# Side-chain changes in a nanobody against a DUF306 domain

A surface built mostly from small polar side chains poses an awkward problem: it offers little hydrophobic bulk, and each hydroxyl or amide that a binder buries must give up its water. The site on this target, a DUF306 domain-containing protein from Patiriisocius, was such a surface. Its strands were rich in serine, threonine and asparagine, and the adjoining loops added alanine, cysteine, methionine and a few charges.

Target sequence: MKKLLLVTALISAVLMTGCNETKKVIETAGTVRLTGNYTVTQITGTPLQSKDMSLSFTALDKMVSGNSGCNTFSGNYSIDVLAISVGQLMATEAYCDEPVMNVERAFMKALKETGSFNIEDNVLSLYSKVDRSVLLKASRK

Starting nanobody (VHH) sequence: QVQLQESGGGLVQAGGSLRLSCAASGSTDGIQSMGWYRQAPGKQREFVAISESGTTNYAGSVKGRFTISRDNAKNTVYLQMNSLEPEDTAVYYCNVFLGPRFYWGQGTQVTVSA

Structure prediction before any mutation:
């Protein structure tokens, strides 16, 4: 009885350790793929002009940053397997015309609602953590 | 740490021109953007112009009158302000983004008289 319980516990611990190492490999690969500078090309539900709105991710400090056409913003992101979460964003907090401010609000909202990402053919897609819909697309520079 | 020094402010009559400069010093490697903001008395700070990775953007109220330029070798950003109006009266602030931090200058006063 005690020996069987110990073997069962040991097998469970070994299985959990193996899953953790695989998760770290996937997260590291995802972080490397994500790293870079992007031009935002689409925010769902919000018309965009040809302006350069930027989005950047760094691997070492897990920083997300960008410019919304008005404000520069910065914060941290985290990756858990293929899930991504964007933390608190700090920004320059300046005023612009309302159409520009509306785009900025939509951009910030998309980042805060992001739960996963994919990159295909140098196009980053950010997906909602609620319903998995596309929130934002950006092209790698 | 980045230190910012603005210069070029002053008093000018409507229709006149000024050129602002902002020099960044200290640990300036990897500056991602340099820009200009302004704050008039009793108002919120507003965006004026930014230079980022070879692109520029302007607030609608200054487009066509103001030109931002950047000398990366000197870590200096300029704002050429033409056709100045009394509504341009404000303290002008330089901002630098060197992630994850924003750095602000102390500001330079621009006063446009009618």
């Amino acid at each position: 009885m005690k020996k069987l319980l110990l073997v069962t516990a040991l097998i469970s611990a070994v299985l959990m350790t193996g899953c953790n190492e695989t998760k770290k490999v996937i997260e590291t690969a995802g972080t490397v793929r994500l790293t870079g500078n992007y031009t935002v090309t689409q925010i769902t539900g919000t018309p965009l002009q040809s302006k350069d709105m930027s989005l950047s991710f760094t691997a070492l400090d897990k920083m997300v940053s960008g410019n919304s056409g008005c404000n520069t913003f910065s914060g941290n992101y985290s990756i858990d397997v293929l899930a991504i979460s964007v933390g608190q964003l700090m920004a320059t907090e300046a005023y612009c015309d309302e159409p520009v401010m509306n785009v900025e609000r939509a951009f910030m909202k998309a980042l805060k609602e992001t739960g996963s990402f994919n990159i295909e053919d140098n196009v980053l897609s950010l997906y909602s953590k609620v319903d998995r819909s596309v929130l934002l697309k950006a092209s790698r520079k | 740490q980045v230190q910012l020094q603005e210069s070029g402010g002053g008093l000018v009559q409507a229709g006149g021109s000024l050129r602002l400069s902002c020099a960044a010093s200290g640990s300036t490697d990897g500056i991602q953007s340099m820009g200009w903001y302004r704050q008039a008395p009793g108002k919120q700070r507003e965006f004026v112009a930014i230079s980022e990775s070879g692109t520029t953007n302007y607030a609608g109220s200054v487009k066509g009158r103001f030109t931002i330029s950047r000398d990366n070798a000197k870590n200096t950003v300029y704002l050429q302000m033409n056709s100045l109006e009394p509504e341009d009266t404000a303290v002008y602030y330089c901002n630098v983004f060197l992630g994850p931090r924003f750095y602000w200058g102390q500001g330079t006063q621009v006063t446009v008289s009618a």

Nothing was measured in the lab; all structures and effects were computed. Residues were numbered sequentially along each chain, without an antibody numbering scheme. Each variant was made from, and compared with, the baseline, meaning the best design up to that point.

In the starting model, the binder's CDR3 laid two phenylalanines against the target's strands and the loop around Thr92. CDR2 supplied hydrogen bonds, while framework residues met the target's Cys70 and the stretch from Thr92 to Cys96.

## 1. Q32I/S33R/N57G

In the binder's CDR1, Gln32 only grazed the target's Met63 and Ser65, and Ser33 lay at the edge of contact with its Thr72. Asn57, in CDR2, hydrogen-bonded to the backbone of target Gly69. The variant ranked far lower, and the complex could not be modelled with confidence. A bulky arginine may have crowded the interface, or the lost amides may have mattered, but the three changes could not be separated.

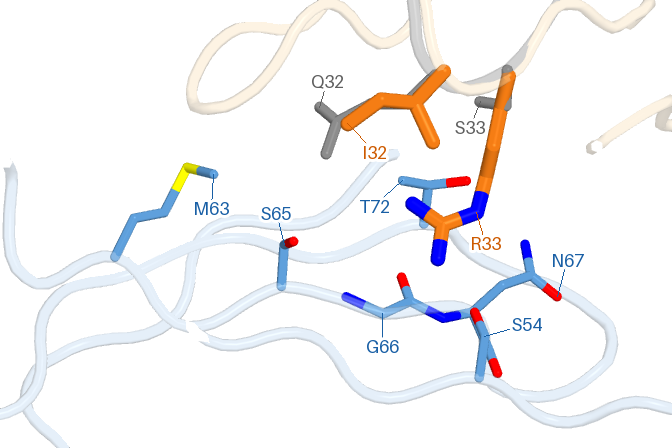
Q32I and S33R near target Met63, Ser65 and Thr72, with old side chains in gray, new ones in orange and target residues in blue. These views use one predicted model apiece and draw its polar contacts as dashes; the text goes by what most predictions agree on, which may be fewer bonds.

## 2. N57Q

This change lengthened binder Asn57, the partner of the target's Gly69 backbone, by one methylene. The predicted effect was negative. Gln57 rested against target Asp52 and hydrogen-bonded to its backbone and to Asn67, leaving Gly69 behind. The longer amide apparently reached toward a less useful patch, where new hydrogen bonds did not make up for the move.

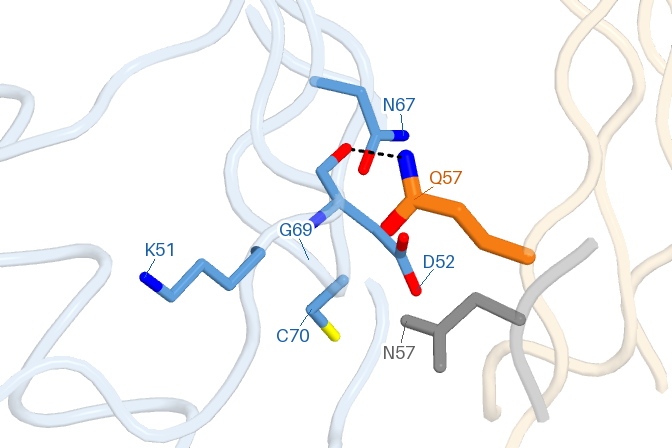
N57Q with target Asp52, Asn67 and Gly69.

## 3. F97Y

Binder Phe97, in CDR3, lay across the target's strand residues Ser65, Thr72 and Ser74. Adding a hydroxyl to its ring was predicted to be severely damaging, and no reliable binding arrangement emerged. Although the neighbors were themselves hydroxyl-bearing, the extra oxygen may have lacked either room or a well-aligned partner.

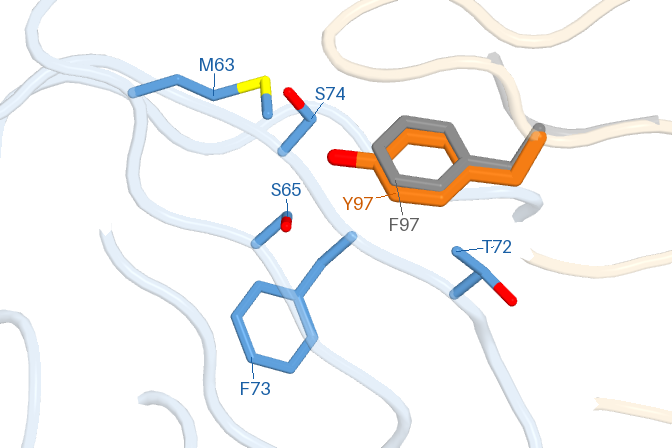
F97Y beside target Ser65, Thr72 and Ser74.

## 4. E52S

Glu52, in the binder's CDR2, formed a hydrogen bond with target Ser54. The calculation strongly disfavored serine here and left the binder's placement uncertain. Serine can also hydrogen-bond, but it is much shorter and uncharged, so it probably could not replace a carboxylate reaching across to the target.

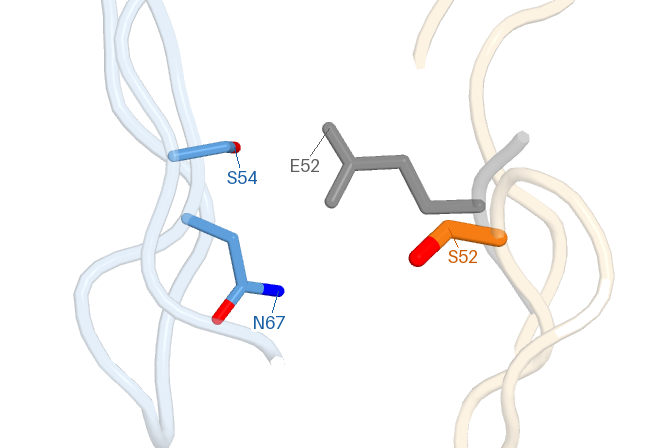
E52S with target Ser54 and Asn67.

## 5. F102Y

The ring of binder Phe102, in CDR3, sat against the target's Thr72 and Phe73 on one strand and Met90, Ala91 and Thr92 in a loop. With tyrosine in its place, the design ranked much lower and had no dependable model of the complex. A ring with so many close neighbors plausibly had little space for a hydroxyl, which would also be costly to strip of water.

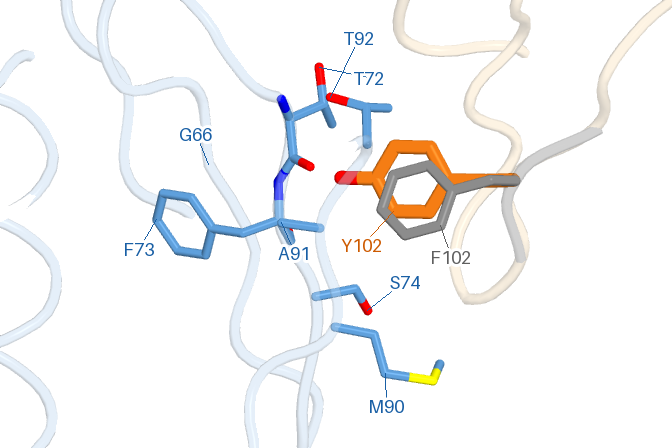
F102Y among target Thr72, Phe73, Met90, Ala91 and Thr92.

## 6. F102S

Here serine replaced the same binder ring, which had bridged the target's Thr72 strand and Met90 loop. The predicted effect was strongly negative, with no well-defined complex. Such a small polar side chain would be expected to leave most of that surface uncovered.

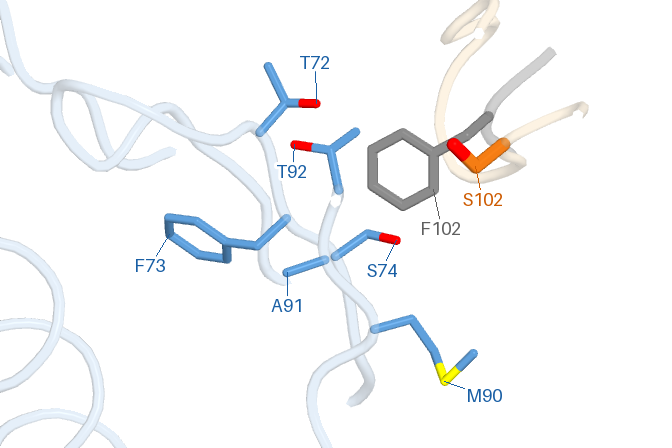
F102S with target Thr72, Phe73, Met90 and Thr92.

## 7. P100S

Pro100, in the binder's CDR3, made only glancing contact with target Met63 and Ser74. Serine ranked far below the baseline, and the calculation did not settle on a binding mode. Those light contacts hardly explained so large an effect. Proline restricts the backbone, and it may have held the loop in a shape that presented the binder's Phe97 and Phe102.

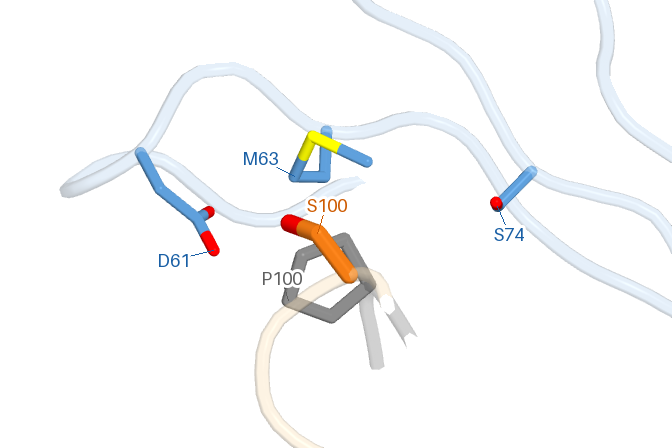
P100S near target Asp61, Met63 and Ser74.

## 8. F97M

Methionine, hydrophobic but flexible, replaced the binder ring that covered target Ser65, Thr72 and Ser74. The change was heavily disfavored, and no trustworthy structure of the complex resulted. Hydrophobicity alone seemed insufficient, perhaps because a thin chain cannot cover a strand surface as a flat ring does.

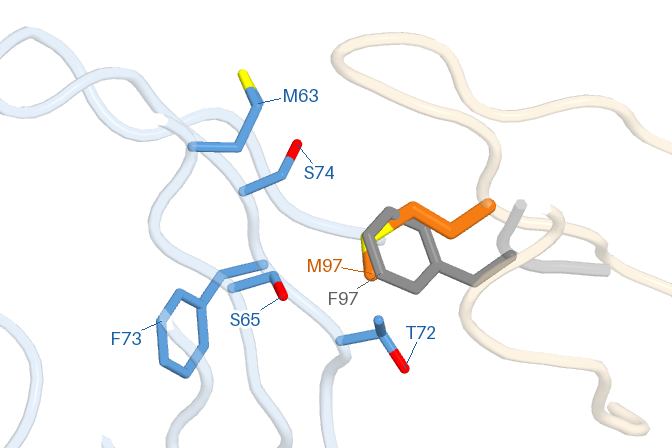
F97M beside target Ser65, Thr72 and Ser74.

## 9. F97V

Binder Phe97, over the same target serines and Thr72, was next exchanged for a short, branched valine. The predicted damage was large, and the binder could not be placed reliably. Valine probably fell short of the target surface. Together with tyrosine and methionine, it suggested that this position needed the size and shape of an unsubstituted ring.

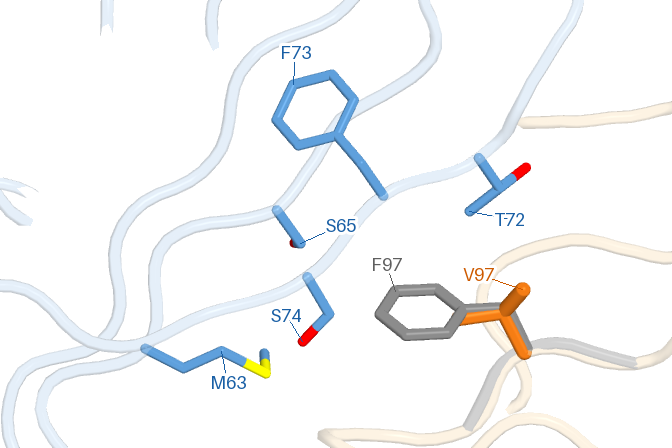
F97V with target Ser65, Thr72 and Ser74.

## 10. I50K

Ile50, in the binder's CDR2, only brushed the target's Asn67 and Thr72. Lysine was predicted to be advantageous, and this variant became the baseline.

Lys50 hydrogen-bonded to the backbone of target Cys70 and to Thr92, and lay against Thr92 and Ala94. Its length probably let the amine reach oxygens that isoleucine could not use, while its methylenes supplied nonpolar contact. The binder also shifted on the target. Its Phe47 left Cys70 and gained Glu93 and Ala94, and its Glu52 gained a hydrogen bond to Asn67. Binder Tyr37 lost contact with Ala94, and binder Arg45 lost its backbone hydrogen bond to Tyr95. The benefit may therefore have come partly from the new seating.

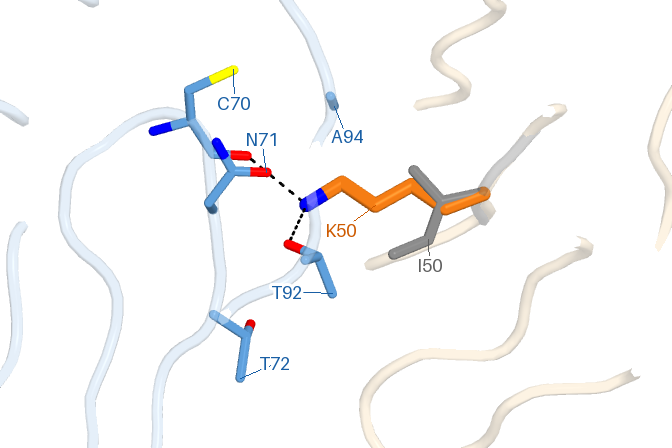
I50K with target Cys70, Asn71, Thr72, Thr92 and Ala94.

## 11. F102L

In the new baseline, binder Phe102 touched the target's Thr72, Phe73, Ser74, Met90, Ala91 and Thr92. Leucine ranked far lower and gave no credible binding geometry. It kept the nonpolar character but lacked the broad, flat face. As with tyrosine and serine, the likely explanation was a close fit to phenylalanine itself.

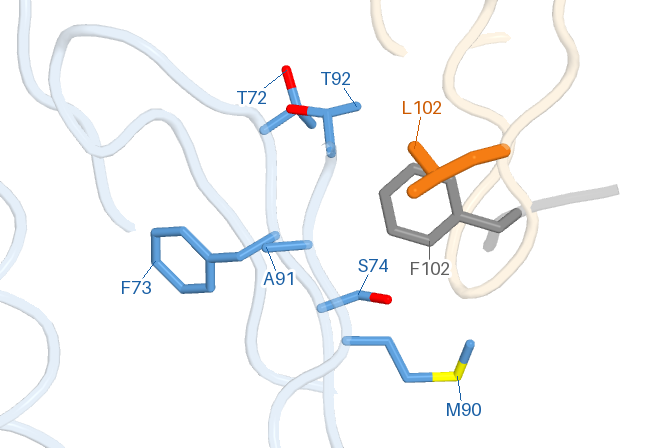
F102L among target Thr72, Phe73, Ser74, Met90, Ala91 and Thr92.

## 12. K50H

Binder Lys50 linked the target's Cys70 backbone to Thr92 and also contacted Ala94. For histidine, the predicted effect was sharply negative, and the complex became uncertain. Imidazole is shorter, stiffer and usually neutral, so it probably could not reproduce those hydrogen bonds. Since isoleucine had supported a complex without them, the ring may also have been a poor fit for the space.

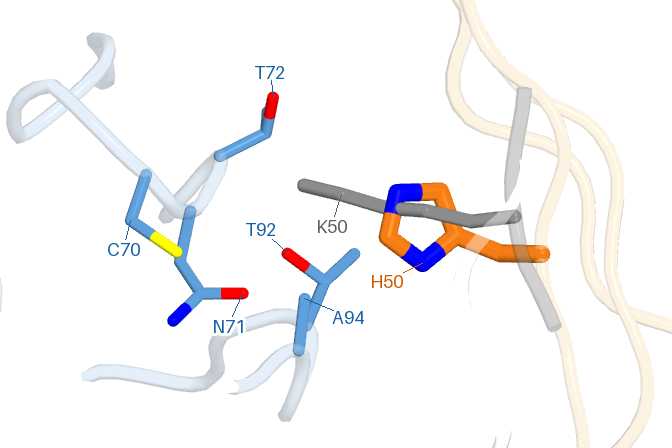
K50H near target Cys70, Thr92 and Ala94.

## 13. R101I

Arg101, in the binder's CDR3, formed a salt bridge with target Asp61 and leaned on Met63. The calculation disfavored isoleucine. Ile101 made no lasting contact with the target, and the binder shifted. Its Tyr37, Arg45 and Phe47 regained their earlier contacts with target Ala94, Tyr95 and Cys70, respectively, while Phe47 left Glu93 and Ala94 and Lys50 lost its hydrogen bond to Thr92. The salt bridge may thus have helped hold the orientation that arrived with Lys50.

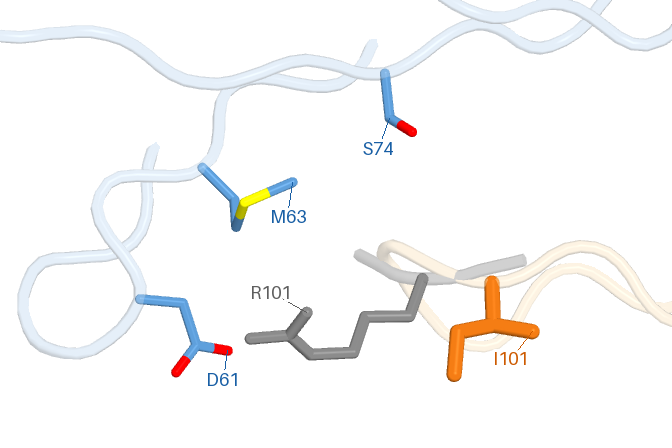
R101I with target Asp61, Met63 and Ser74.

## 14. N95D/P100R/F102L

All three changes fell in the binder's CDR3. Asn95 had no persistent target contact, Pro100 now rested on target Thr58 and Met63 with a backbone hydrogen bond to Ser74, and Phe102 spanned the target's Thr72 strand and Met90 loop. The combination was predicted to be very damaging and yielded no convincing complex. F102L had done this alone, so the result said little about the other two changes.

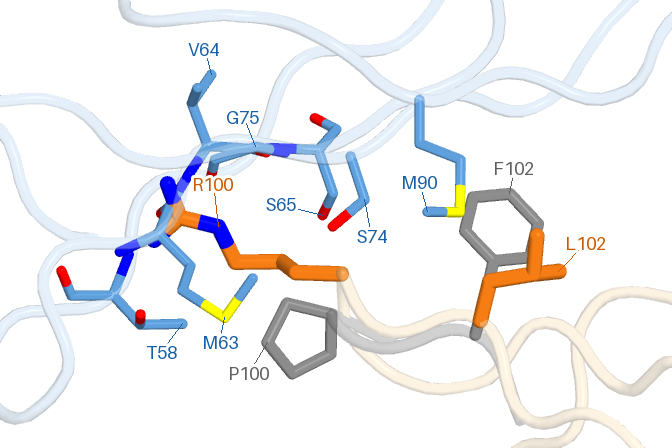
P100R and F102L with target Thr58, Met63, Ser74 and Met90.

## 15. N57Y

With Lys50 present, binder Asn57 lay against target Ala94. Tyrosine here ranked higher and was carried forward into the baseline. Tyr57 contacted the target's Cys70, Ala94 and Cys96, while binder Lys50 gave up its contact with Ala94. A broad ring probably suited this nonpolar loop patch better than an amide. That would also fit the lower rank of glutamine, though it had been tried before Lys50 was introduced.

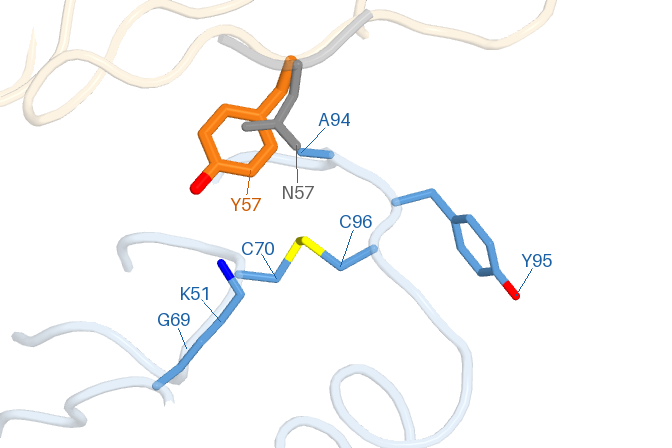
N57Y beside target Cys70, Ala94 and Cys96.

## 16. D29S

Asp29, in the binder's CDR1, had no consistent contact with the target. Serine was predicted to be tolerated, ranking about level with the baseline, and was not kept. Ser29 likewise stayed clear of the target, so the charge at this position seemed to matter little. Elsewhere, binder Tyr57 lost its contact with target Cys70 at no evident cost.

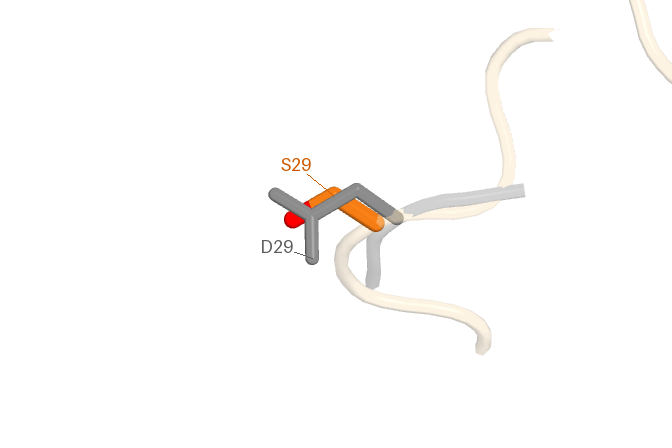
D29S, with no target residue close enough to be drawn.

## 17. T28I/L98N/G99N

None of the replaced binder residues, Thr28 in CDR1 or Leu98 and Gly99 in CDR3, had a stable contact with the target. The variant was favored by the calculation, and all three changes were kept.

Asn99 hydrogen-bonded to target Ser65, while Ile28 and Asn98 made no regular target contact. Binder Tyr37 gained contact with target Glu93 and a hydrogen bond to its backbone. Binder Lys50 returned to target Ala94, and Tyr57 lost Cys70. An amide suits an exposed strand serine, making Asn99 a plausible contributor, but no variant isolated it, and the other changes could have acted through loop shape.

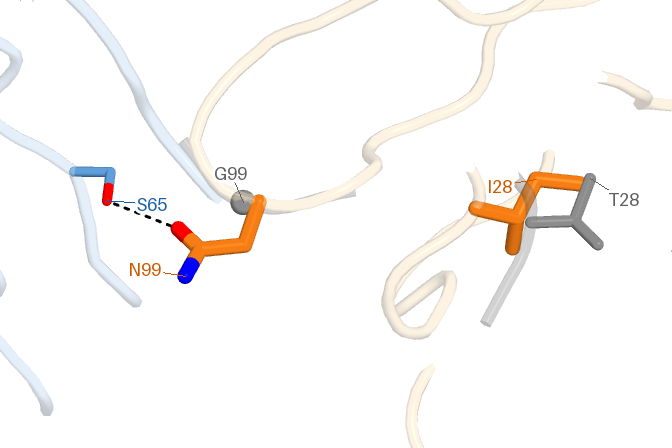
G99N and T28I, with target Ser65.

## The resulting design and the target's preferences

The best design overall carried T28I/I50K/N57Y/L98N/G99N. It ranked far higher than the start, and its interface was predicted with confidence.

Final nanobody sequence: QVQLQESGGGLVQAGGSLRLSCAASGSIDGIQSMGWYRQAPGKQREFVAKSESGTTYYAGSVKGRFTISRDNAKNTVYLQMNSLEPEDTAVYYCNVFNNPRFYWGQGTQVTVSA

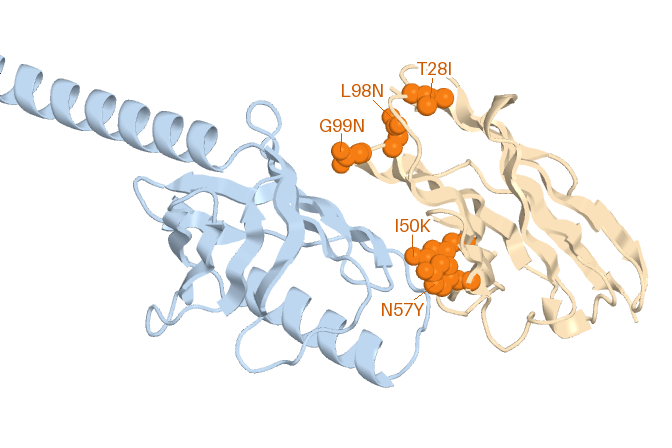
The final complex, with the target in pale blue, the binder in pale orange and side chains that differ from the start as orange spheres.

The predictions favored a CDR3 with phenylalanine at both 97 and 102, the first on target Thr72 and the second spanning Thr72 to Ser74 and Met90 to Thr92. Between them, they favored Pro100 against target Thr58 and Met63, and a long cation, Arg101, paired with target Asp61. Binder Asn99 offered an amide to target Ser65, although its own contribution remained unresolved.

In CDR2, the calculation preferred a long, flexible donor at 50, where lysine finally reached the target's Cys70 backbone, Asn71 and Thr92. It also preferred a carboxylate at 52, which ended up facing target Asn67 and Thr72, and an aromatic ring at 57, over target Ala94 and Cys96. The framework's Tyr37, Phe47 and Trp104 completed the interface along the target's loop from Met90 to Ala94.

The changes predicted to be worth avoiding were hydroxylating or shrinking either CDR3 phenylalanine, swapping Pro100 or Glu52 for serine, and placing histidine at 50, isoleucine at 101 or, in the starting design, glutamine at 57.